# Reading the interface between a minibinder and a TM2 domain-containing protein

The target is a TM2 domain-containing protein from Bacillota, possibly a single domain of it: MSMADREIVEPARPAPVQRPVQPVAPQPAPVAYNEKRYNKHVFVWVFTFLLGGLGIDRFVRGQVGLGILKLITCGGVGIWATVDWIIGLVKVYGSAYGQDEEVVFIDGKYSK

The starting binder is: DDEEEERARRFLERLLELLKKRGAPPEVAKPIKAILESGVYVVVYHILKATLKDTDDDDVKALVEEFEAEEDD

Predicted complex (target, then binder):
Amino acid sequence: MSMADREIVEPARPAPVQRPVQPVAPQPAPVAYNEKRYNKHVFVWVFTFLLGGLGIDRFVRGQVGLGILKLITCGGVGIWATVDWIIGLVKVYGSAYGQDEEVVFIDGKYSK
Amino acid sequence: DDEEEERARRFLERLLELLKKRGAPPEVAKPIKAILESGVYVVVYHILKATLKDTDDDDVKALVEEFEAEEDD
């Protein structure tokens, strides 16, 4: 029996090992459970440009209240949708996500 | 009011130039120019300026600060 077989140390530590501590729970690239990822072109051109008047861009970011407000108050006004689209353009084609393929939202806000 | 309109127009044009330099597809130009022909682009300008002042994008932040300084005249 080698030293490793004696487990002189293991007994002291095994418990930690045995609790596969990852409770199956999402360890996903530690996708924070309020993180949402989308193709940046789809987000800016489909969700925000085409569907922004319905608040879809806010809904997919997880900002349900703002999405409802955008839908019932300003879907047809255009100002809010235009602002959100231009901000999206700045993020997607700027230093934040210009070299990424996806935009990432954490707590409904652009991650960067 | 006319100076504010011109300022808002220049801001959006500068922002379009910035986006183009960063590789935005040419398809962004028509909608942005349509905004400039709308009656609401001054409102859009003020909202964008307020929203982007806290951006992490140094070039955009510098643009916002430049235009805020012009308003403080």
């Amino acid at each position: 029996m080698s030293m490793a077989d004696r487990e002189i140390v293991e007994p002291a530590r095994p418990a930690p090992v045995q609790r596969p501590v990852q409770p199956v729970a999402p360890q996903p690239a530690p996708v924070a459970y309020n993180e949402k990822r989308y193709n940046k072109h789809v987000f800016v051109w489909v969700f925000t440009f085409l569907l922004g008047g319905l608040g879809i861009d806010r809904f997919v970011r997880g900002q349900v209240g703002l999405g409802i407000l955008k839908l019932i108050t300003c879907g047809g006004v255009g100002i809010w949708a235009t602002v959100d689209w231009i901000i999206g353009l700045v993020k997607v084609y700027g230093s934040a996500y210009g070299q990424d393929e996806e935009v990432v939202f954490i707590d409904g806000k652009y991650s960067k | 009011d006319d100076e504010e309109e011109e300022r808002a127009r220049r801001f959006l044009e500068r922002l379009l130039e910035l986006l183009k330099k960063r590789g935005a597809p040419p398809e962004v130009a028509k909608p942005i120019k349509a905004i400039l022909e709308s009656g609401v682009y001054v409102v859009v300008y003020h909202i964008l300026k307020a929203t982007l002042k806290d951006t992490d994008d140094d070039d955009v932040k510098a643009l916002v600060e430049e235009f805020e300084a012009e308003e403080d005249d």

Every structure and outcome here reflects a computed view of the interface, and none is a laboratory measurement.

## Helix 3 and the start of helix 4

Is changing I to N at binder position 47 expected to enhance or reduce affinity?

Result: It is expected to enhance it. In helix 3, both I47 and N47 rest against the target's V83, so the contacts do not explain the gain. A polar amide may suit a site partly open to water. This design becomes the parent, on which further changes are made.

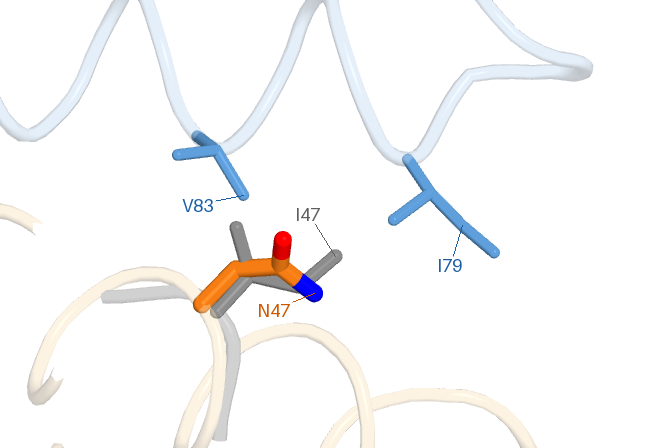
I to N at position 47, with the old side chain gray, the new one orange and the target's I79 and V83 blue. The close-ups each come from a single predicted structure, whose polar contacts are dashed; the description keeps to bonds found in a majority of the models.

Imagine a design that differs from the parent only by D to P at position 58. How would its affinity compare?

Result: Predicted affinity is roughly unchanged. D58, in helix 4, has no lasting contact with the target, and proline only grazes the target's S95. The parent keeps D58.

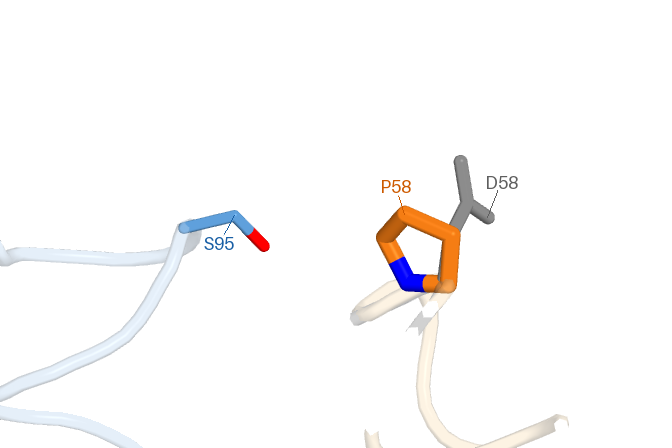
D to P at position 58, with the target's S95.

Would V to I at position 44, together with T to N at position 51, likely compromise the binder's hold?

Result: Unlikely; the hold is predicted to tighten. Both sit in helix 3. V44 meets the target's T82, and the larger isoleucine also reaches its V83, while N51 lies against the target's I87 as threonine did. The binder's L15 eases off the target's V90, and its L48 leaves the target's I87. The added hydrophobic reach may help, but neither change can be credited alone. Both carry forward.

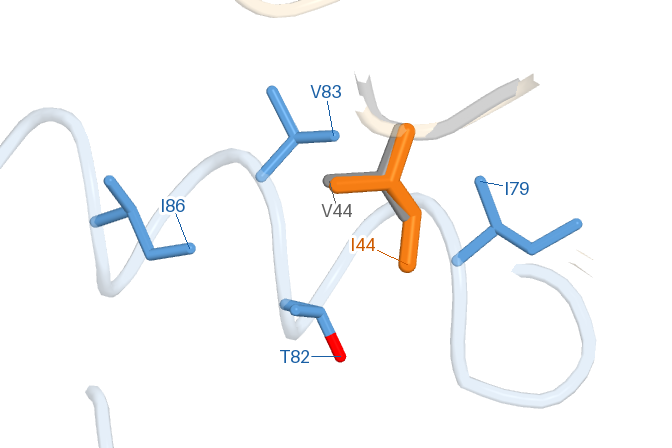
V to I at position 44, with the target's I79, T82, V83 and I86.

## Around the target's I79, I86 and V90

Is L to F at position 15 a favourable change for binding?

Result: No, it is predicted to be unfavourable. L15, in helix 1, only brushes the target's I86 and V90, and phenylalanine presses on both. However, the binder's L19 loses the target's V90, its I44 loses the target's V83, and its D57 loses a hydrogen bond to the backbone of the target's S95. The rigid ring may make room for itself at its neighbours' expense. L15 stays.

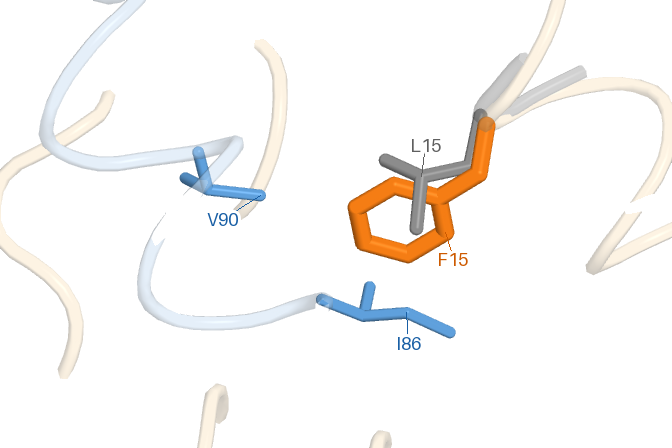
L to F at position 15, with the target's I86 and V90.

Is V to T at position 43 neutral as far as binding goes?

Result: Yes, it is modelled as neutral. Either residue at this helix 3 site contacts the target's I79. Threonine has nearly the shape of valine, which probably preserves the fit despite its hydroxyl. The parent is unchanged.

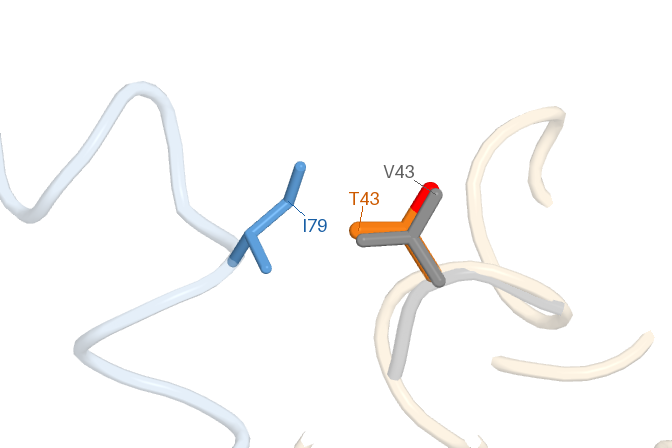
V to T at position 43, with the target's I79.

Is complex formation favoured or disfavoured by L to F at position 15 combined with D to P at position 58?

Result: It is predicted to be disfavoured. F15 again leans on the target's I86 and V90, and the binder's L19, I44 and D57 lose the same contacts as before. Position 58 makes no stable contact with either side chain. Since proline alone is neutral, phenylalanine is the likely cause. Neither is kept.

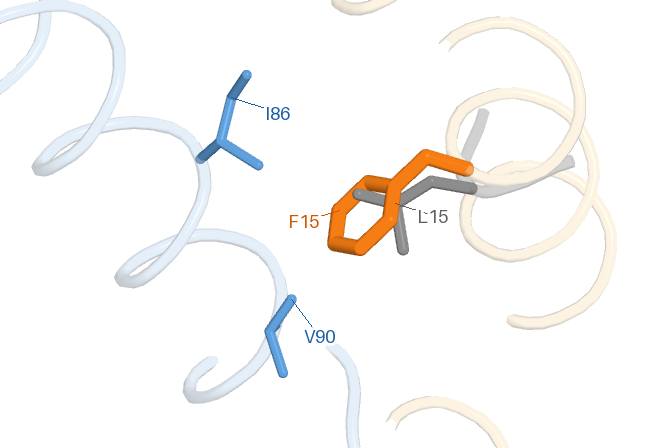
L to F at position 15 in this paired design, with the target's I86 and V90.

Is L to F at position 15, paired with A to I at position 24, expected to raise or lower affinity?

Result: It is expected to lower it greatly. In the parent, L15 skims the target's I86 and V90, and the loop residue A24 sits against the target's Y93. The new design cannot be placed reliably on the target, so its contacts are unknown. It fares worse than F15 alone, suggesting that bulk at position 24 adds to the harm. Both changes are dropped.

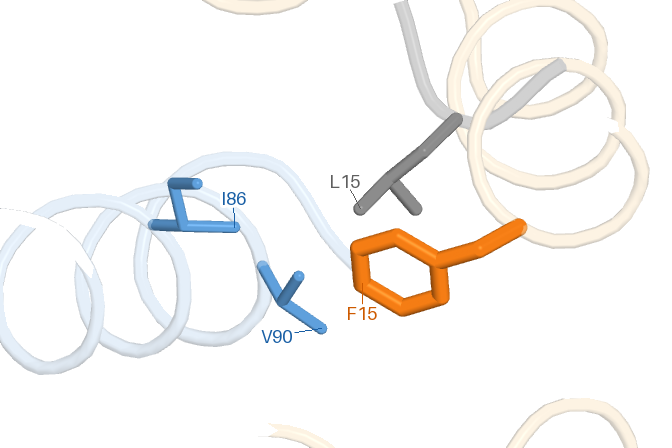
L to F at position 15, shown with the target's I86 and V90.

## The target's aromatic residues and the surface beside them

Suppose the only difference from the parent is P to M at position 31. How would affinity compare?

Result: Computed affinity is comparable. In helix 2, methionine covers the target's F49 and W85 just as proline does. The binder's E27 gains contact with the target's W45, while its I32 leaves the target's W85 and its D57 loses the bond to the target's S95. These aromatic rings seem to accept either nonpolar partner. P31 remains.

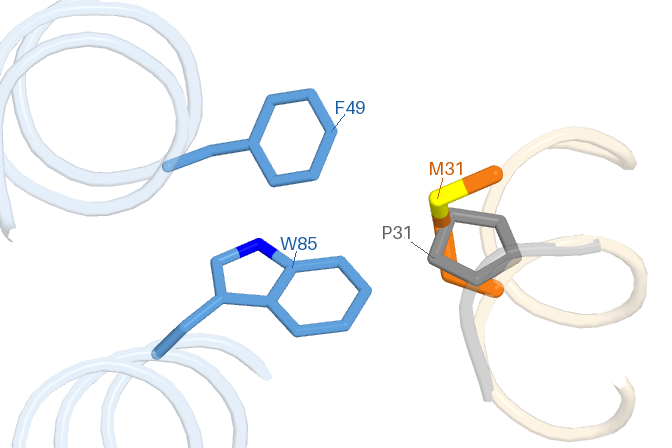
P to M at position 31, with the target's F49 and W85.

Would R to V at position 22, along with L to Q at position 48, likely loosen the binder's grip?

Result: Yes, the predicted grip is much weaker. In the parent, R22 in helix 1 lies along the target's Y93 and G94, and L48 in helix 3 nestles against its V83 and I86. No dependable bound arrangement emerges for the new design. Burying a polar glutamine against those hydrophobic residues could be costly, though the effects of the two changes cannot be separated. The parent stands.

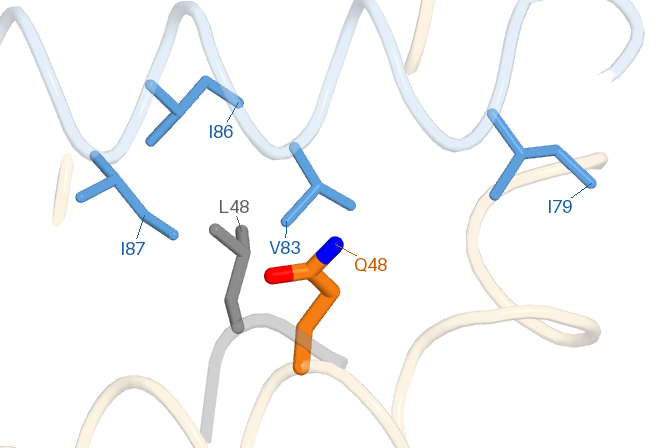
L to Q at position 48, overlaid on the parent's pose, with the target's I79, V83, I86 and I87.

## Near the target's V90 and the G94–S95 loop

Are L to R at position 52 and D to P at position 57 favourable for binding when made together?

Result: No, they are predicted to be strongly unfavourable. L52, in helix 3, lightly meets the target's I87 and V90, and the loop residue D57 bonds to the backbone of the target's S95. Neither replacement holds a contact. The binder's L15, I44 and L48 pick up contacts, while its R22, V28 and N51 lose the target's G94, L89 and I87, respectively. A charge near hydrophobic surface, a stiffened loop, or both may shift the binder. Neither change is retained.

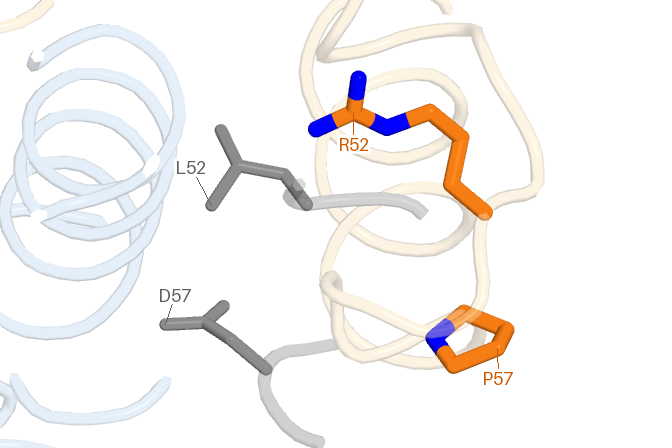
D to P at position 57 and L to R at position 52, with the parent overlaid on the new pose.

Is T to S at position 55 a neutral change for binding?

Result: Yes, predicted binding is about the same. Neither side chain at this loop position engages the target consistently, so the missing methyl group probably matters little. The binder's L52 settles against the target's V90, while its R22 leaves the target's G94. T55 stays.

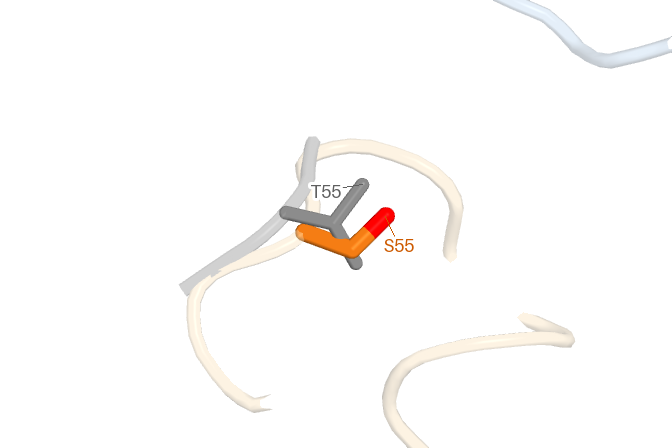
T to S at position 55, with no target residue near enough to be drawn.

Does R to G at position 22 favour or disfavour formation of the complex?

Result: Neither, according to the prediction. Arginine contacts the target's Y93 and G94, whereas glycine hardly reaches Y93. The binder's P31 and I32 lose the target's F49 and W85, respectively, but its L52 gains the target's I87 and V90, and its D56 gains the target's K112. The long side chain appears dispensable, perhaps because these shifts offset one another. The parent keeps R22.

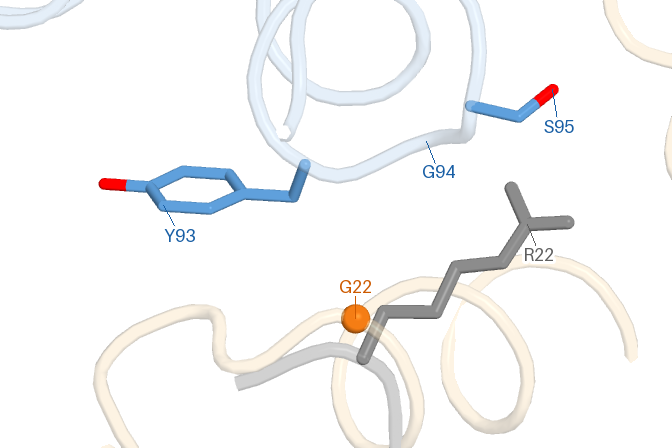
R to G at position 22, with the target's Y93, G94 and S95.

## Helix 1, the loops and the flanking helices

Is L to F at position 12, with D to Q at position 73, expected to enhance or reduce affinity?

Result: It is expected to enhance it. L12, in helix 1, has no persistent target contact, while F12 just reaches the target's I86. Position 73, the binder's last, stays unengaged. The binder's I35 gains the target's I86 and its I44 trades the target's V83 for I79, while its L19 and N47 lose the target's V90 and V83, respectively. The ring may adjust how the helices sit, but removing a negative charge could also contribute. Both changes enter the parent.

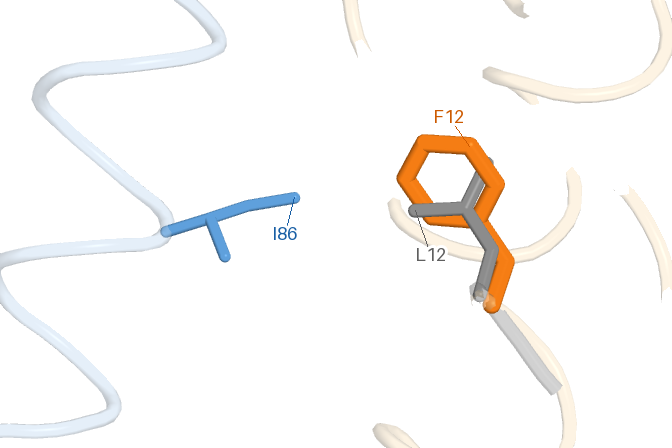
L to F at position 12, with the target's I86.

Picture this parent with F to W at position 12 and D to E at position 57. How would its affinity compare?

Result: Modelled affinity is roughly unchanged. W12 meets the target's I86 more fully. E57 gives up aspartate's hydrogen bonds to the target's S95, instead touching the target's Y110 and forming a salt bridge with its K91. The binder's L15, N47 and L48 gain contacts, but its R22 leaves the target's Y93 and G94, and its I35 leaves the target's I86. Gains and losses seem to cancel, and neither change is kept.

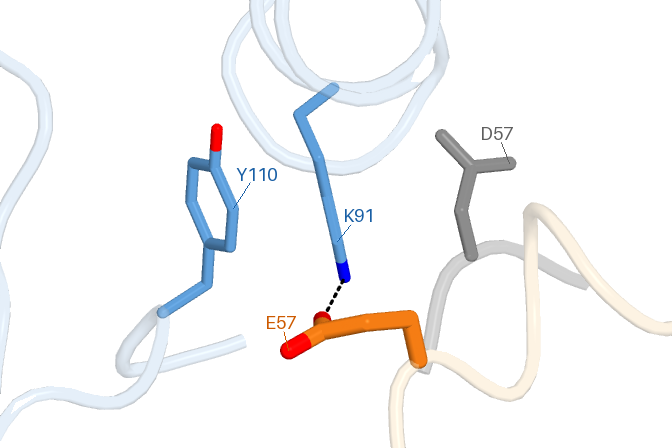
D to E at position 57, with the target's K91 and Y110 and the parent overlaid on the new pose.

Would L to S at position 52 likely compromise the hold on the target?

Result: Yes, it is predicted to weaken the hold severely. Serine loses leucine's light touch on the target's I87 and V90. The binder's I35 and N51 part from the target's I86 and I87, respectively, and its D57 loses the backbone bond to the target's S95, although the binder's L19 and L48 gain contacts. So large an effect suggests that leucine supports the binder's own shape here, which also fits the design containing R52. L52 stays.

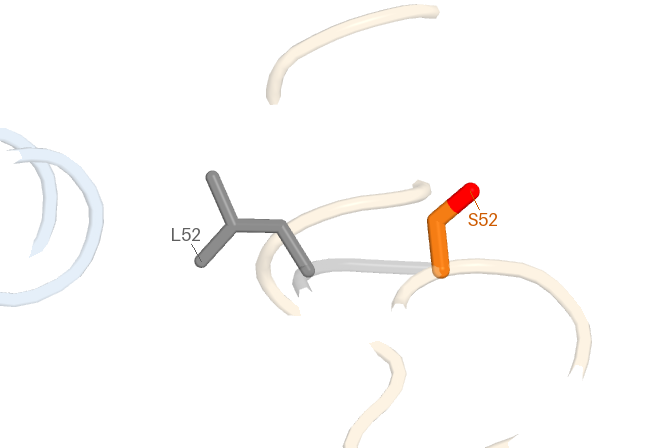
L to S at position 52, with the parent overlaid on the new pose.

Could V to R at position 60 be called favourable for binding?

Result: No, it is computed to be highly unfavourable. V60, in helix 4, rests on the target's V90, while arginine finds no stable partner. The binder's R22 loses the target's G94, its I35 loses the target's I86, and its D57 loses the backbone bond, though its L15 now meets I86. A long, charged side chain probably cannot fit this compact hydrophobic site. V60 is retained.

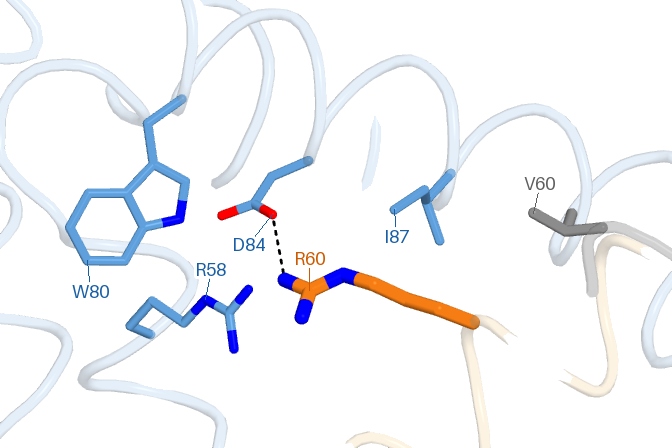
V to R at position 60, with the target's R58, W80, D84 and I87 and the parent overlaid on the new pose.

Is A to I at position 24, on its own, neutral for binding?

Result: No, it is predicted to be detrimental. Both side chains contact the target's Y93, but the binder's D57 loses its hydrogen bonds to the target's S95. The branched residue may nudge this end of the interface out of register, consistent with the larger loss when it accompanies F15. A24 stays.

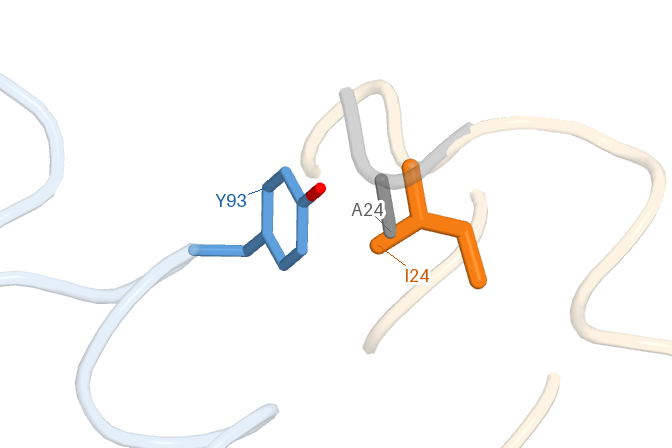
A to I at position 24, with the target's Y93.

## The whole interface

The best design carries L to F at position 12, V to I at position 44, I to N at position 47, T to N at position 51 and D to Q at position 73. It is predicted to bind far better than the starting binder, and its interface is modelled with confidence.

Its sequence is: DDEEEERARRFFERLLELLKKRGAPPEVAKPIKAILESGVYVVIYHNLKANLKDTDDDDVKALVEEFEAEEDQ

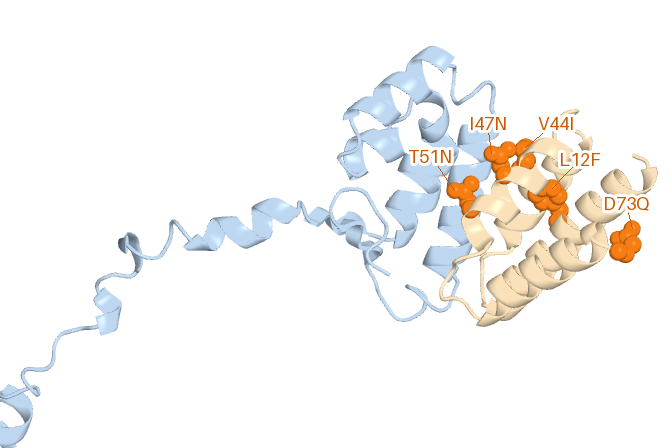
The final complex, with the target pale blue, the binder pale orange and side chains that differ from the start as orange spheres.

The predictions favour a mostly hydrophobic binder face. The binder's I35, V40, V43, I44 and L48 cover the target's I79, T82, V83 and I86, while its L19 and V60 meet the target's L89 and V90. Small or medium nonpolar residues at binder positions 24, 25, 28, 31 and 32 lie against the target's aromatic W45, F49, W85 and Y93.

Polar residues have a place too. Asparagine is favoured over isoleucine at binder position 47 and fits at 51 alongside I44. The binder's D57 bonds to the target's S95, though some designs lose that bond at no evident cost. F12 is favoured in company with Q73, and positions 22, 31, 43, 55 and 58 tolerate the single changes tried.

The predictions argue for keeping leucine at 52, compact valine at 60 and, less certainly, leucine at 48. They argue against polar or charged replacements at those sites, and against extra bulk at 15 or 24, even where the larger side chain touches more of the target.